Scientist: The target is a bacterial inorganic pyrophosphatase: MSVEVTIEIPAGSRNKYEVDHETGKVKLDRYLFTPMAYPTDYGFIDHTLGEDGDPLDALVILPEPVFPGCLVDARVLGVFNMTDEAGGDDKLICVLDDVRYDHMQTIDDVPQHLRDEIEHFFVHYKDLEKGKEVSGTGWGDKAAAEQILAEAKDRYQG

The starting design is a 63-residue minibinder: SPQERAFRELVRLAIRELRREGTVSWRVQRAMRARVRRQGGYDPDHDDVRRAIRMAFRILRAQ

The predicted pose of the binder on its target:
């Protein structure tokens, strides 16, 4: 299953960019307080609606970072989730839809060191800001991720 | 704490907007951030607003 992802933040960026879903304009939300960089390209899946009123978040494994606003066709491998008092925050783990990546089919095909980097980044990247931190994290397989995607697509219909 | 007070205000604003419009537009989200920032003590980012909207949906569903 392939999805279209609008990339907001290229891998390696300390700038937290956001793309306005309505206008397509790119805005700098924040320069990260911590000296940390996004471990993969990061954005949102077009034509989805999460429980927070925004499209579903995605991390996309690419051979080279793209740029804010760039559209990428990707395949879903799994999900990284974060939990707090307000509920879950799911980020689908995806890879470029390209035959050279067909060997990657599930979350287990994502190298352990990259999964470790993803978890470490999202747990810690705001540590130097005042505020509440992450309560729990978890990983889900492809079936779990596809269920989340289907629900978000259904929520979007209208 | 300042963070907790900021979060409660964001949730209150989100609930109000959801009741009025059924959604919280990105323009309104930016206005909410600006309002809470002006109160001082905490500088919310976009993720704080998303968390607040998520909580607002949960509160409204629990009525």
């Amino acid at each position: 299953m392939s999805v279209e992802v609008t990339i907001e933040i290229p891998a390696g960026s300390r700038n937290k960019y956001e793309v306005d879903h309505e206008t397509g304009k790119v805005k700098l939300d924040r320069y990260l307080f911590t000296p940390m960089a996004y471990p993969t390209d990061y954005g949102f899946i077009d034509h989805t609606l999460g429980e927070d009123g925004d499209p579903l978040d995605a991390l996309v494994i690419l051979p080279e970072p793209v740029f804010p606003g760039c559209l990428v066709d990707a395949r879903v491998l799994g999900v990284f989730n974060m939990t707090d008092e307000a509920g879950g925050d799911d980020k689908l783990i995806c890879v470029l839809d390209d035959v050279r990546y067909d060997h990657m089919q599930t979350i287990d095909d994502v190298p352990q060191h990259l999964r470790d980097e993803i978890e470490h980044f999202f747990v810690h990247y705001k540590d130097l800001e005042k505020g509440k931190e992450v309560s729990g994290t978890g990983w889900g397989d492809k079936a779990a991720a596809e269920q989340i995607l289907a629900e978000a697509k259904d929520r979007y219909q209208g | 704490s300042p963070q907790e007070r900021a979060f409660r205000e964001l949730v209150r604003l989100a609930i109000r907007e959801l009741r009025r419009e059924g959604t919280v537009s990105w323009r309104v989200q930016r206005a909410m951030r600006a309002r809470v920032r002006r109160q001082g003590g905490y500088d919310p980012d976009h993720d704080d607003v998303r968390r607040a909207i998520r909580m607002a949906f949960r509160i409204l569903r629990a009525q």

What is the site like?

Colleague: Highly charged. The target presents acidic residues on strands (E18, D20, D29, D57) and loops (E51, D52, D54, D84), alongside basic R30, K126 and K132. Every structure and outcome here is computed, with nothing measured.

Scientist: Binder D47 pairs with target K16 and K126 and hydrogen-bonds to Y125, while binder I53 rests against target D52. Is D47→S with I53→Y predicted to bind better or worse?

Colleague: Far worse, with no reliable placement on the target. Lost charge pairing or tyrosine's bulk could be responsible.

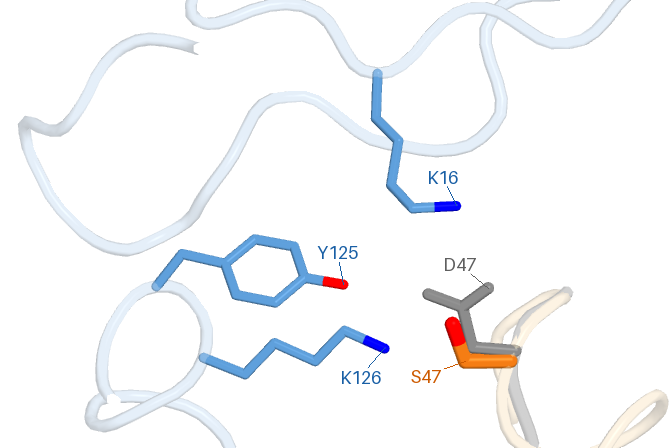
D47→S overlaid on the earlier pose near target K16, Y125 and K126, with the old side chain gray, the new one orange and target residues blue. Dashes in these pictures mark polar contacts in a single prediction; some don't hold up in repeat predictions, and the text doesn't count them.

Scientist: Binder R54, in helix 3, pairs with target D84, touches D52 and hydrogen-bonds to the A86 and G88 backbone. Would R54→L strengthen the predicted grip?

Colleague: No, it weakens it greatly, leaving no dependable pose. Leucine offers neither charge nor side-chain hydrogen bonds, which these acidic loops probably need.

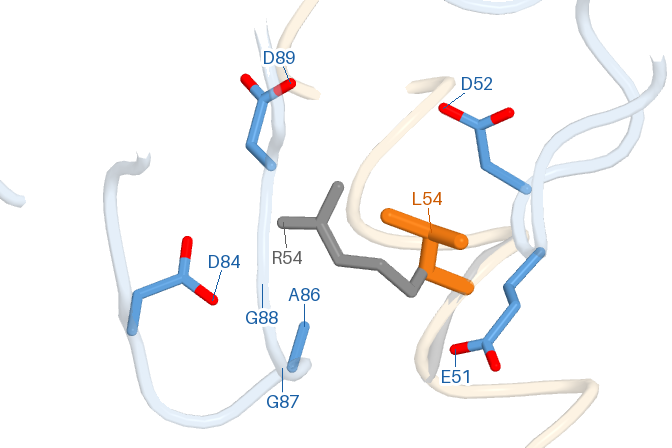
R54→L overlaid on the earlier pose near target D52, D84, A86 and G88.

Scientist: Binder loop residue D43 holds target R30 through a salt bridge and a backbone hydrogen bond. Is D43→E neutral?

Colleague: Yes, in the prediction. The glutamate trades those contacts for a backbone hydrogen bond to target K132, perhaps an even exchange. The starting design remains the current lead.

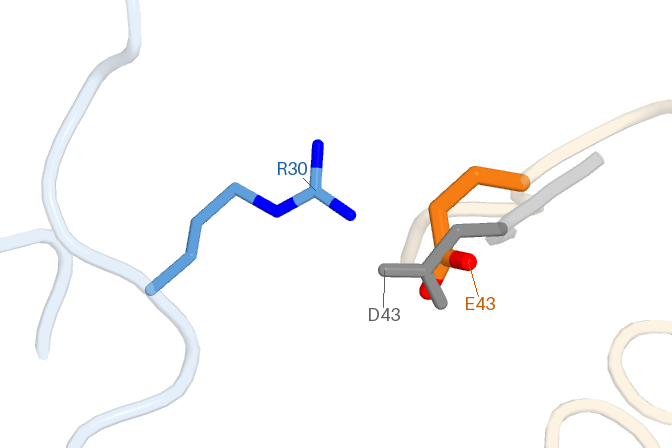
D43→E near target R30.

Scientist: Binder W26 lies against target E18, D20 and K27, and binder F57 against target E51 and D52. What do W26→Y and F57→R do, together with D43→W and D47→W?

Colleague: They weaken predicted binding severely, and no convincing complex forms. Replacing the acids that face target R30 and K126 with bulky rings may be the cause, though no mutation is isolated.

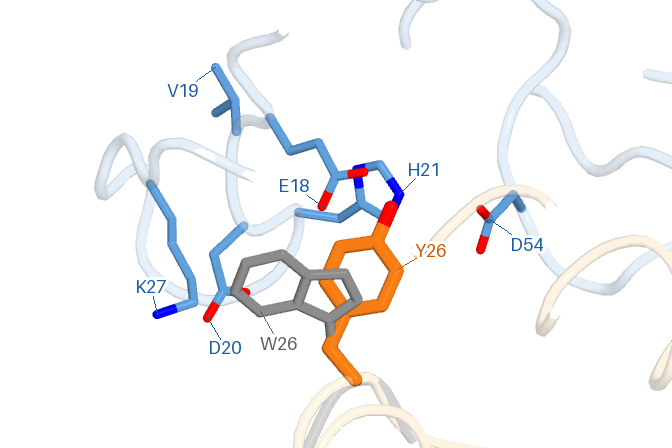
W26→Y overlaid on the earlier pose near target E18, D20 and K27.

Scientist: Binder H46, in helix 3, touches target E18 and hydrogen-bonds to D54. Should I expect better or worse binding from H46→R with F57→R?

Colleague: Better; predicted binding improves, and this candidate becomes the current lead. R46 forms salt bridges with target E8, E18 and D54, while R57 only grazes the E51 loop. That points toward R46, although both add positive charge near acids.

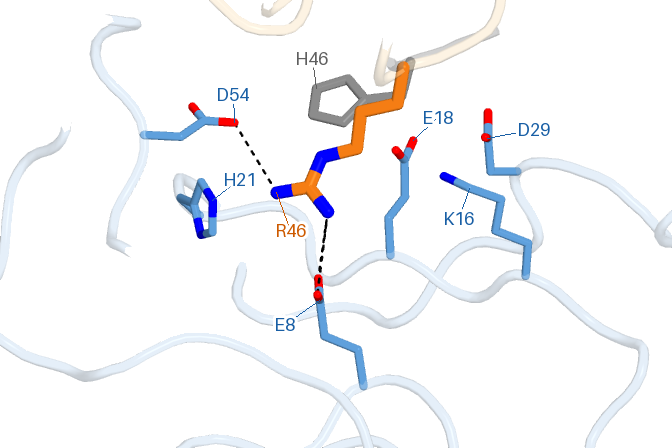
H46→R near target E8, E18 and D54.

Scientist: Binder W26, in helix 2, now lies along target E18 through H21, with a backbone hydrogen bond to E22. Would W26→S tighten the grip?

Colleague: Yes, the model has it binding more strongly, so this becomes the current lead. Serine only brushes target D20 and E22, but binder R30 gains a salt bridge to target D20. Removing the large ring may let that pair form.

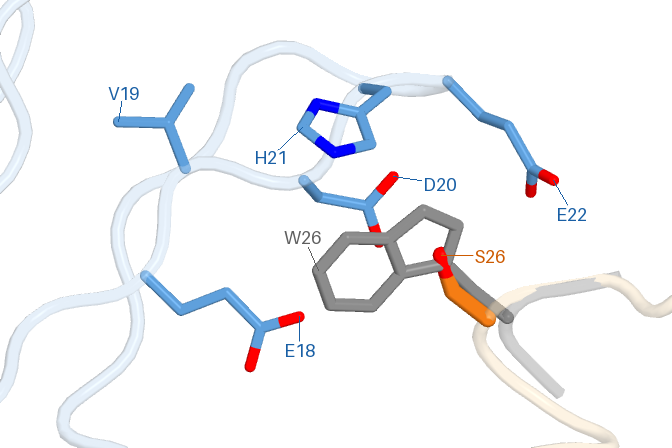
W26→S near target E18, D20, H21 and E22.

Scientist: Binder R54 now pairs with target D52 and D84. Is R54→D neutral?

Colleague: No, it is predicted to be very detrimental, with no trustworthy pose. A negative charge among those carboxylates probably turns attraction into repulsion.

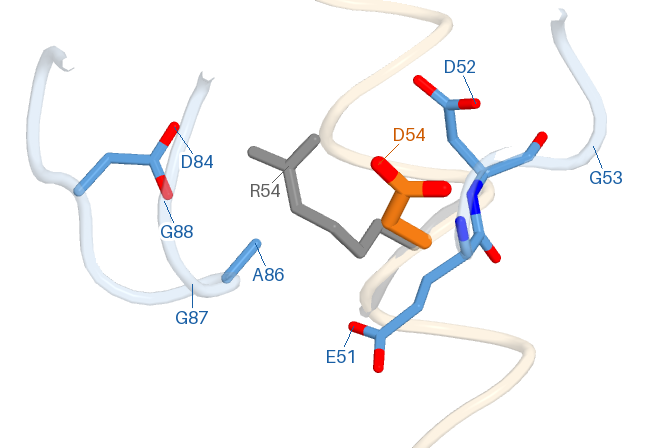
R54→D overlaid on the earlier pose near target E51, D52 and D84.

Scientist: Binder Q3, in helix 1, touches target G131, and binder D43 contacts target R30 and K132. What does Q3→K with D43→N do?

Colleague: Nothing notable; computed binding holds steady, so neither is kept. K3 adds a hydrogen bond to the target's G131 backbone and a salt bridge to E133. N43 loses the bridge to target R30, which binder D45 picks up. Gains and losses may cancel.

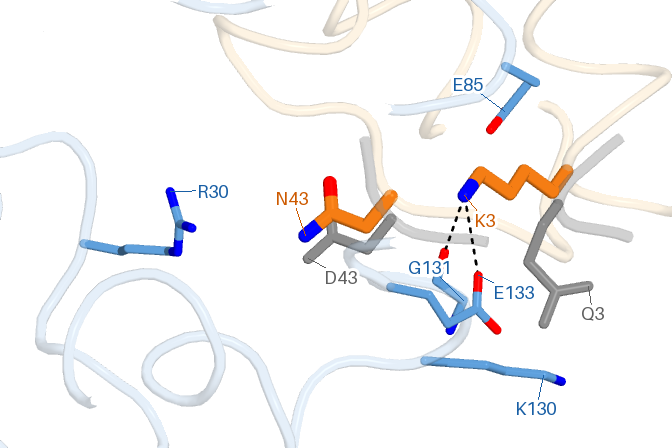
Q3→K and D43→N near target R30, G131 and E133.

Scientist: Binder S25 and S26 skim target E22, binder Y42 rests on target G131 and K132, and binder I53 meets target D52. Is a candidate with S25→A, S26→Q, Y42→F and I53→L better or worse?

Colleague: Predicted binding drops sharply, and the binder finds no convincing position. Lost hydroxyls or a larger residue at 26 might matter, but the effects can't be separated.

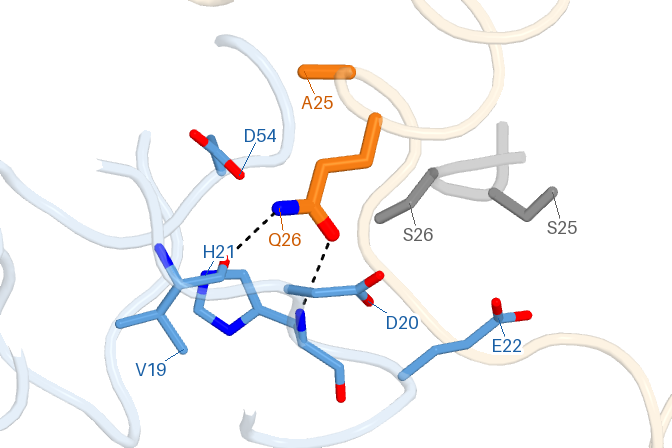
S26→Q and S25→A near target D20, H21 and E22.

Scientist: Would D43→N alone, removing that acid beside target R30, strengthen the grip?

Colleague: No, modelled binding stays roughly where it was, and the current lead stands. N43 keeps its backbone hydrogen bond to target K132, so the lost salt bridge seems dispensable.

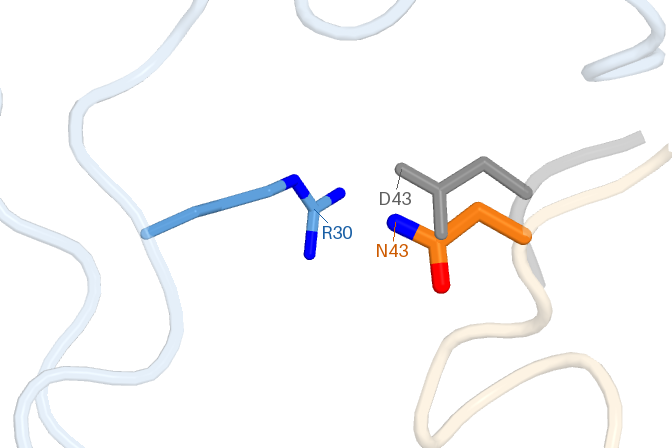
D43→N near target R30.

Scientist: Binder E4 and Q29 have no lasting target contacts. Is combining E4→R and Q29→R with Q3→K and D43→N neutral?

Colleague: No, it is predicted to be beneficial, and all four enter the current lead. R29 pairs with target D54 and hydrogen-bonds to the D52 backbone, while R4 makes no stable contact. Since Q3→K with D43→N was neutral, R29 is the likeliest contributor, though R4 could help through overall charge.

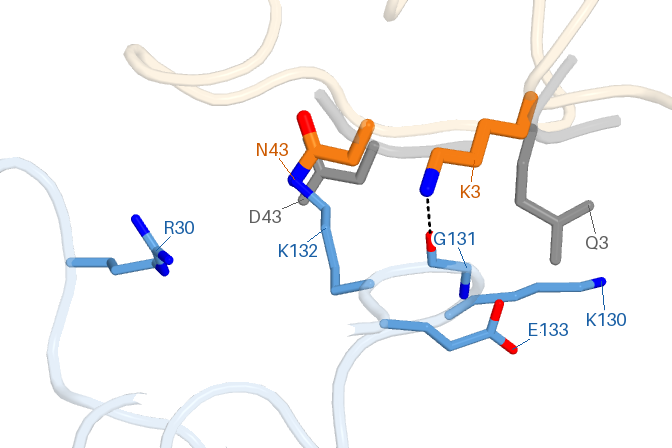
Q3→K and D43→N near target R30, G131 and K132.

Scientist: Binder R33 pairs with target D29, binder R46 with target E8 and E18, binder D48 with target K132, and binder R50 with target D54 and D57. What do R33→N, R46→H, D48→N and R50→Y do together?

Colleague: They weaken predicted binding drastically, leaving no credible pose. Each removes a charge that had an opposite partner, so the damage may be cumulative.

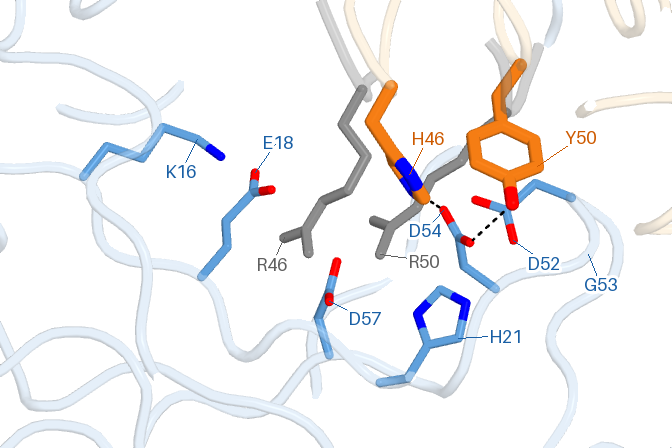
R46→H and R50→Y near target E18, D52, D54 and D57.

Scientist: Binder Y42 sits in the loop before helix 3, against target G131 and K132. Does Y42→I bind better or worse?

Colleague: Far worse, according to the prediction. Isoleucine loses that contact, the binder shifts, and binder K3 loses its hydrogen bond to target G131. Tyrosine's long, flat side chain probably braces against this loop in a way a short, branched one cannot.

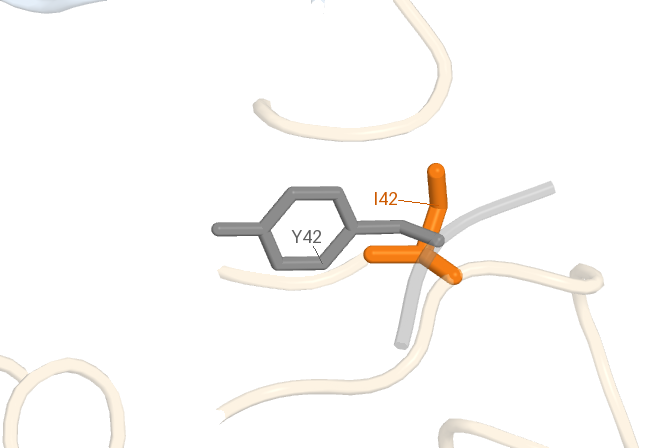
Y42→I, with the previous binder overlaid on the new pose.

Scientist: Binder S26 now hydrogen-bonds to target D20 and E22, and binder R30 pairs with target D20. Binder R46 holds target E8 and E18, and binder R57 grazes target E51. Would S26→T, R30→G, R46→K and R57→K strengthen the grip?

Colleague: No, the predicted grip weakens. T26 touches target D20 without the hydrogen bonds, G30 loses contact, and K46 hardly reaches its acids. Those losses probably outweigh K57's new hydrogen bond to the target's E51 backbone.

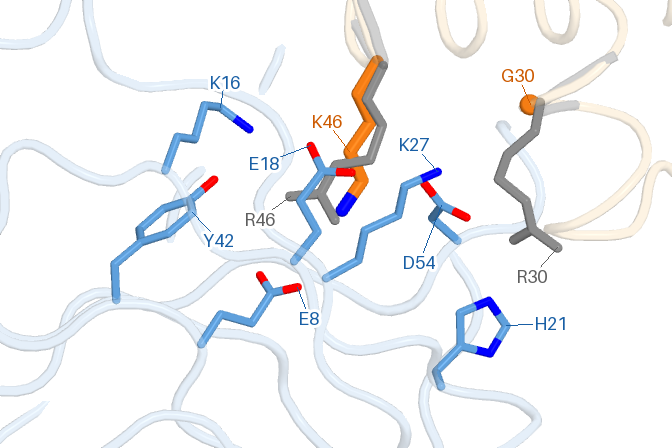
R46→K and R30→G near target E8, E18, K27 and D54.

Scientist: In the current lead, binder R54 pairs with target D52. Is R54→K neutral?

Colleague: Yes, predicted binding is about the same, and arginine stays. Lysine lies against target E51 and D52 and pairs with E51. Given the leucine and aspartate results, positive charge seems to be what matters here.

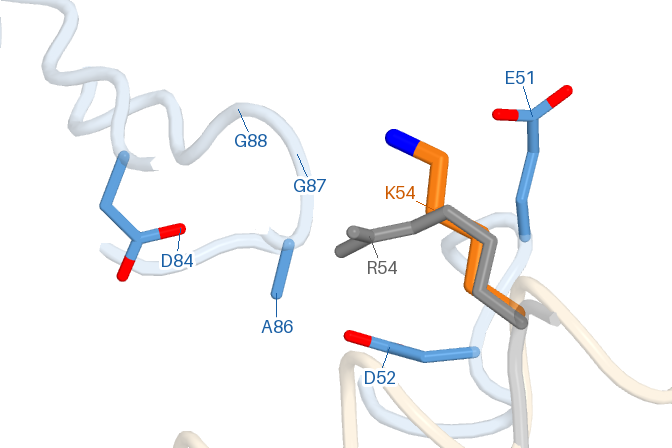
R54→K near target E51, D52 and D84.

Scientist: Binder R29 holds target D52 and D54, and binder Y42 leans on target G131 and K132. What does R29→M with Y42→E do?

Colleague: It weakens computed binding greatly. M29 touches target D54 but cannot form a salt bridge, E42 loses contact, and the pose moves. Replacing the tyrosine was already costly by itself, so methionine's share is unclear.

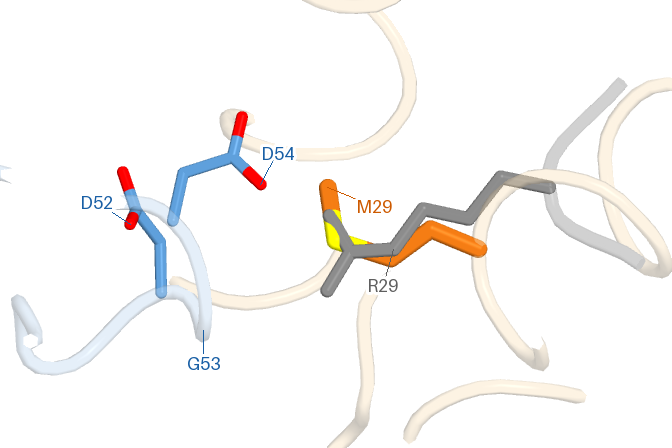
R29→M near target D52, G53 and D54.

Scientist: Binder K3, S26 and N43 hydrogen-bond to target G131, D20 and K132 respectively, while binder I59 has no lasting contact. Is K3→N, S26→Y, N43→D and I59→V better or worse?

Colleague: Worse; predicted binding drops. N3 keeps its contacts, D43 regains target R30, and V59 stays clear. Y26 lies against target E18, D20 and K27, but binder R30 loses its bridge to target D20. That echoes the tryptophan and suggests a ring interferes here, though the other mutations may contribute.

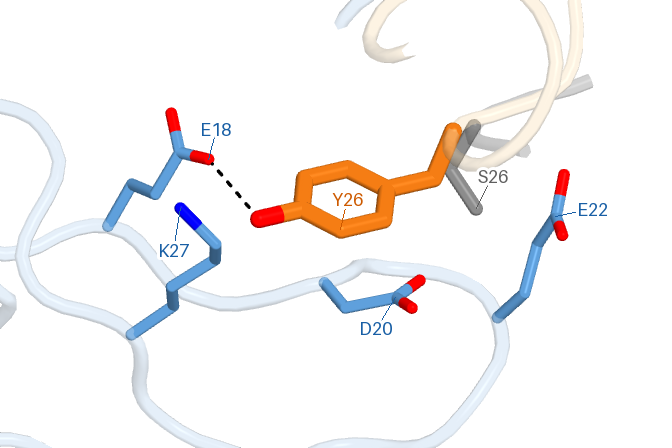
S26→Y near target E18, D20, E22 and K27.

Scientist: Binder loop residue D45 pairs with target R30, K126 and K132. Would D45→E strengthen the grip?

Colleague: No, it is predicted to weaken it greatly. E45 still pairs with target K126 and K132 but merely touches target R30. Binder R46 also loses its bridge to target E18, and binder D47 its bridge to target K126. The extra carbon may disturb its neighbors, though the contacts only partly explain so large a drop.

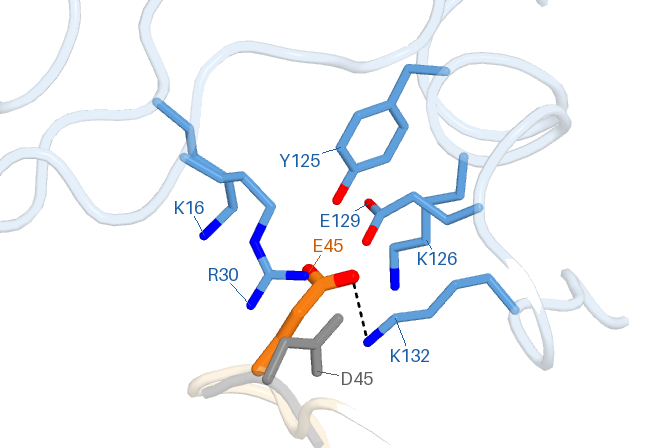
D45→E near target R30, K126, E129 and K132.

Scientist: Which design is best overall?

Colleague: The one carrying Q3→K, E4→R, W26→S, Q29→R, D43→N, H46→R and F57→R. It has a confidently modelled interface and is predicted to bind far better than the start.

Its sequence is: SPKRRAFRELVRLAIRELRREGTVSSRVRRAMRARVRRQGGYNPDRDDVRRAIRMARRILRAQ

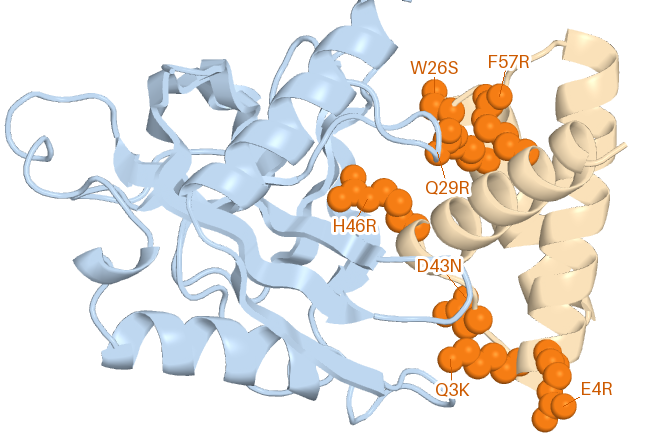
The final complex, with the target pale blue, the binder pale orange and side chains that differ from the start as orange spheres.

Scientist: So what does this target want from a binder?

Colleague: The predictions favor charges matched to each patch. Binder helices 2 and 3 carry arginines at 29, 30, 33, 46, 50 and 51 toward the target's acids, although their separate contributions aren't established. Binder position 54 needs a positive charge, either arginine or lysine. Facing the target's basic patch of R30, K126 and K132, the favored design has aspartates at binder positions 45, 47 and 48, and tyrosine at 42 against the target's G131 loop. Binder position 26 prefers small, polar serine, while 43 accepts aspartate, glutamate or asparagine.

The predictions argue against leucine or an acid at binder position 54, large rings at 26, isoleucine in place of the tyrosine at 42, and removing several salt bridges at once. Length matters as well as charge: at binder position 45, even glutamate is a poor substitute for aspartate.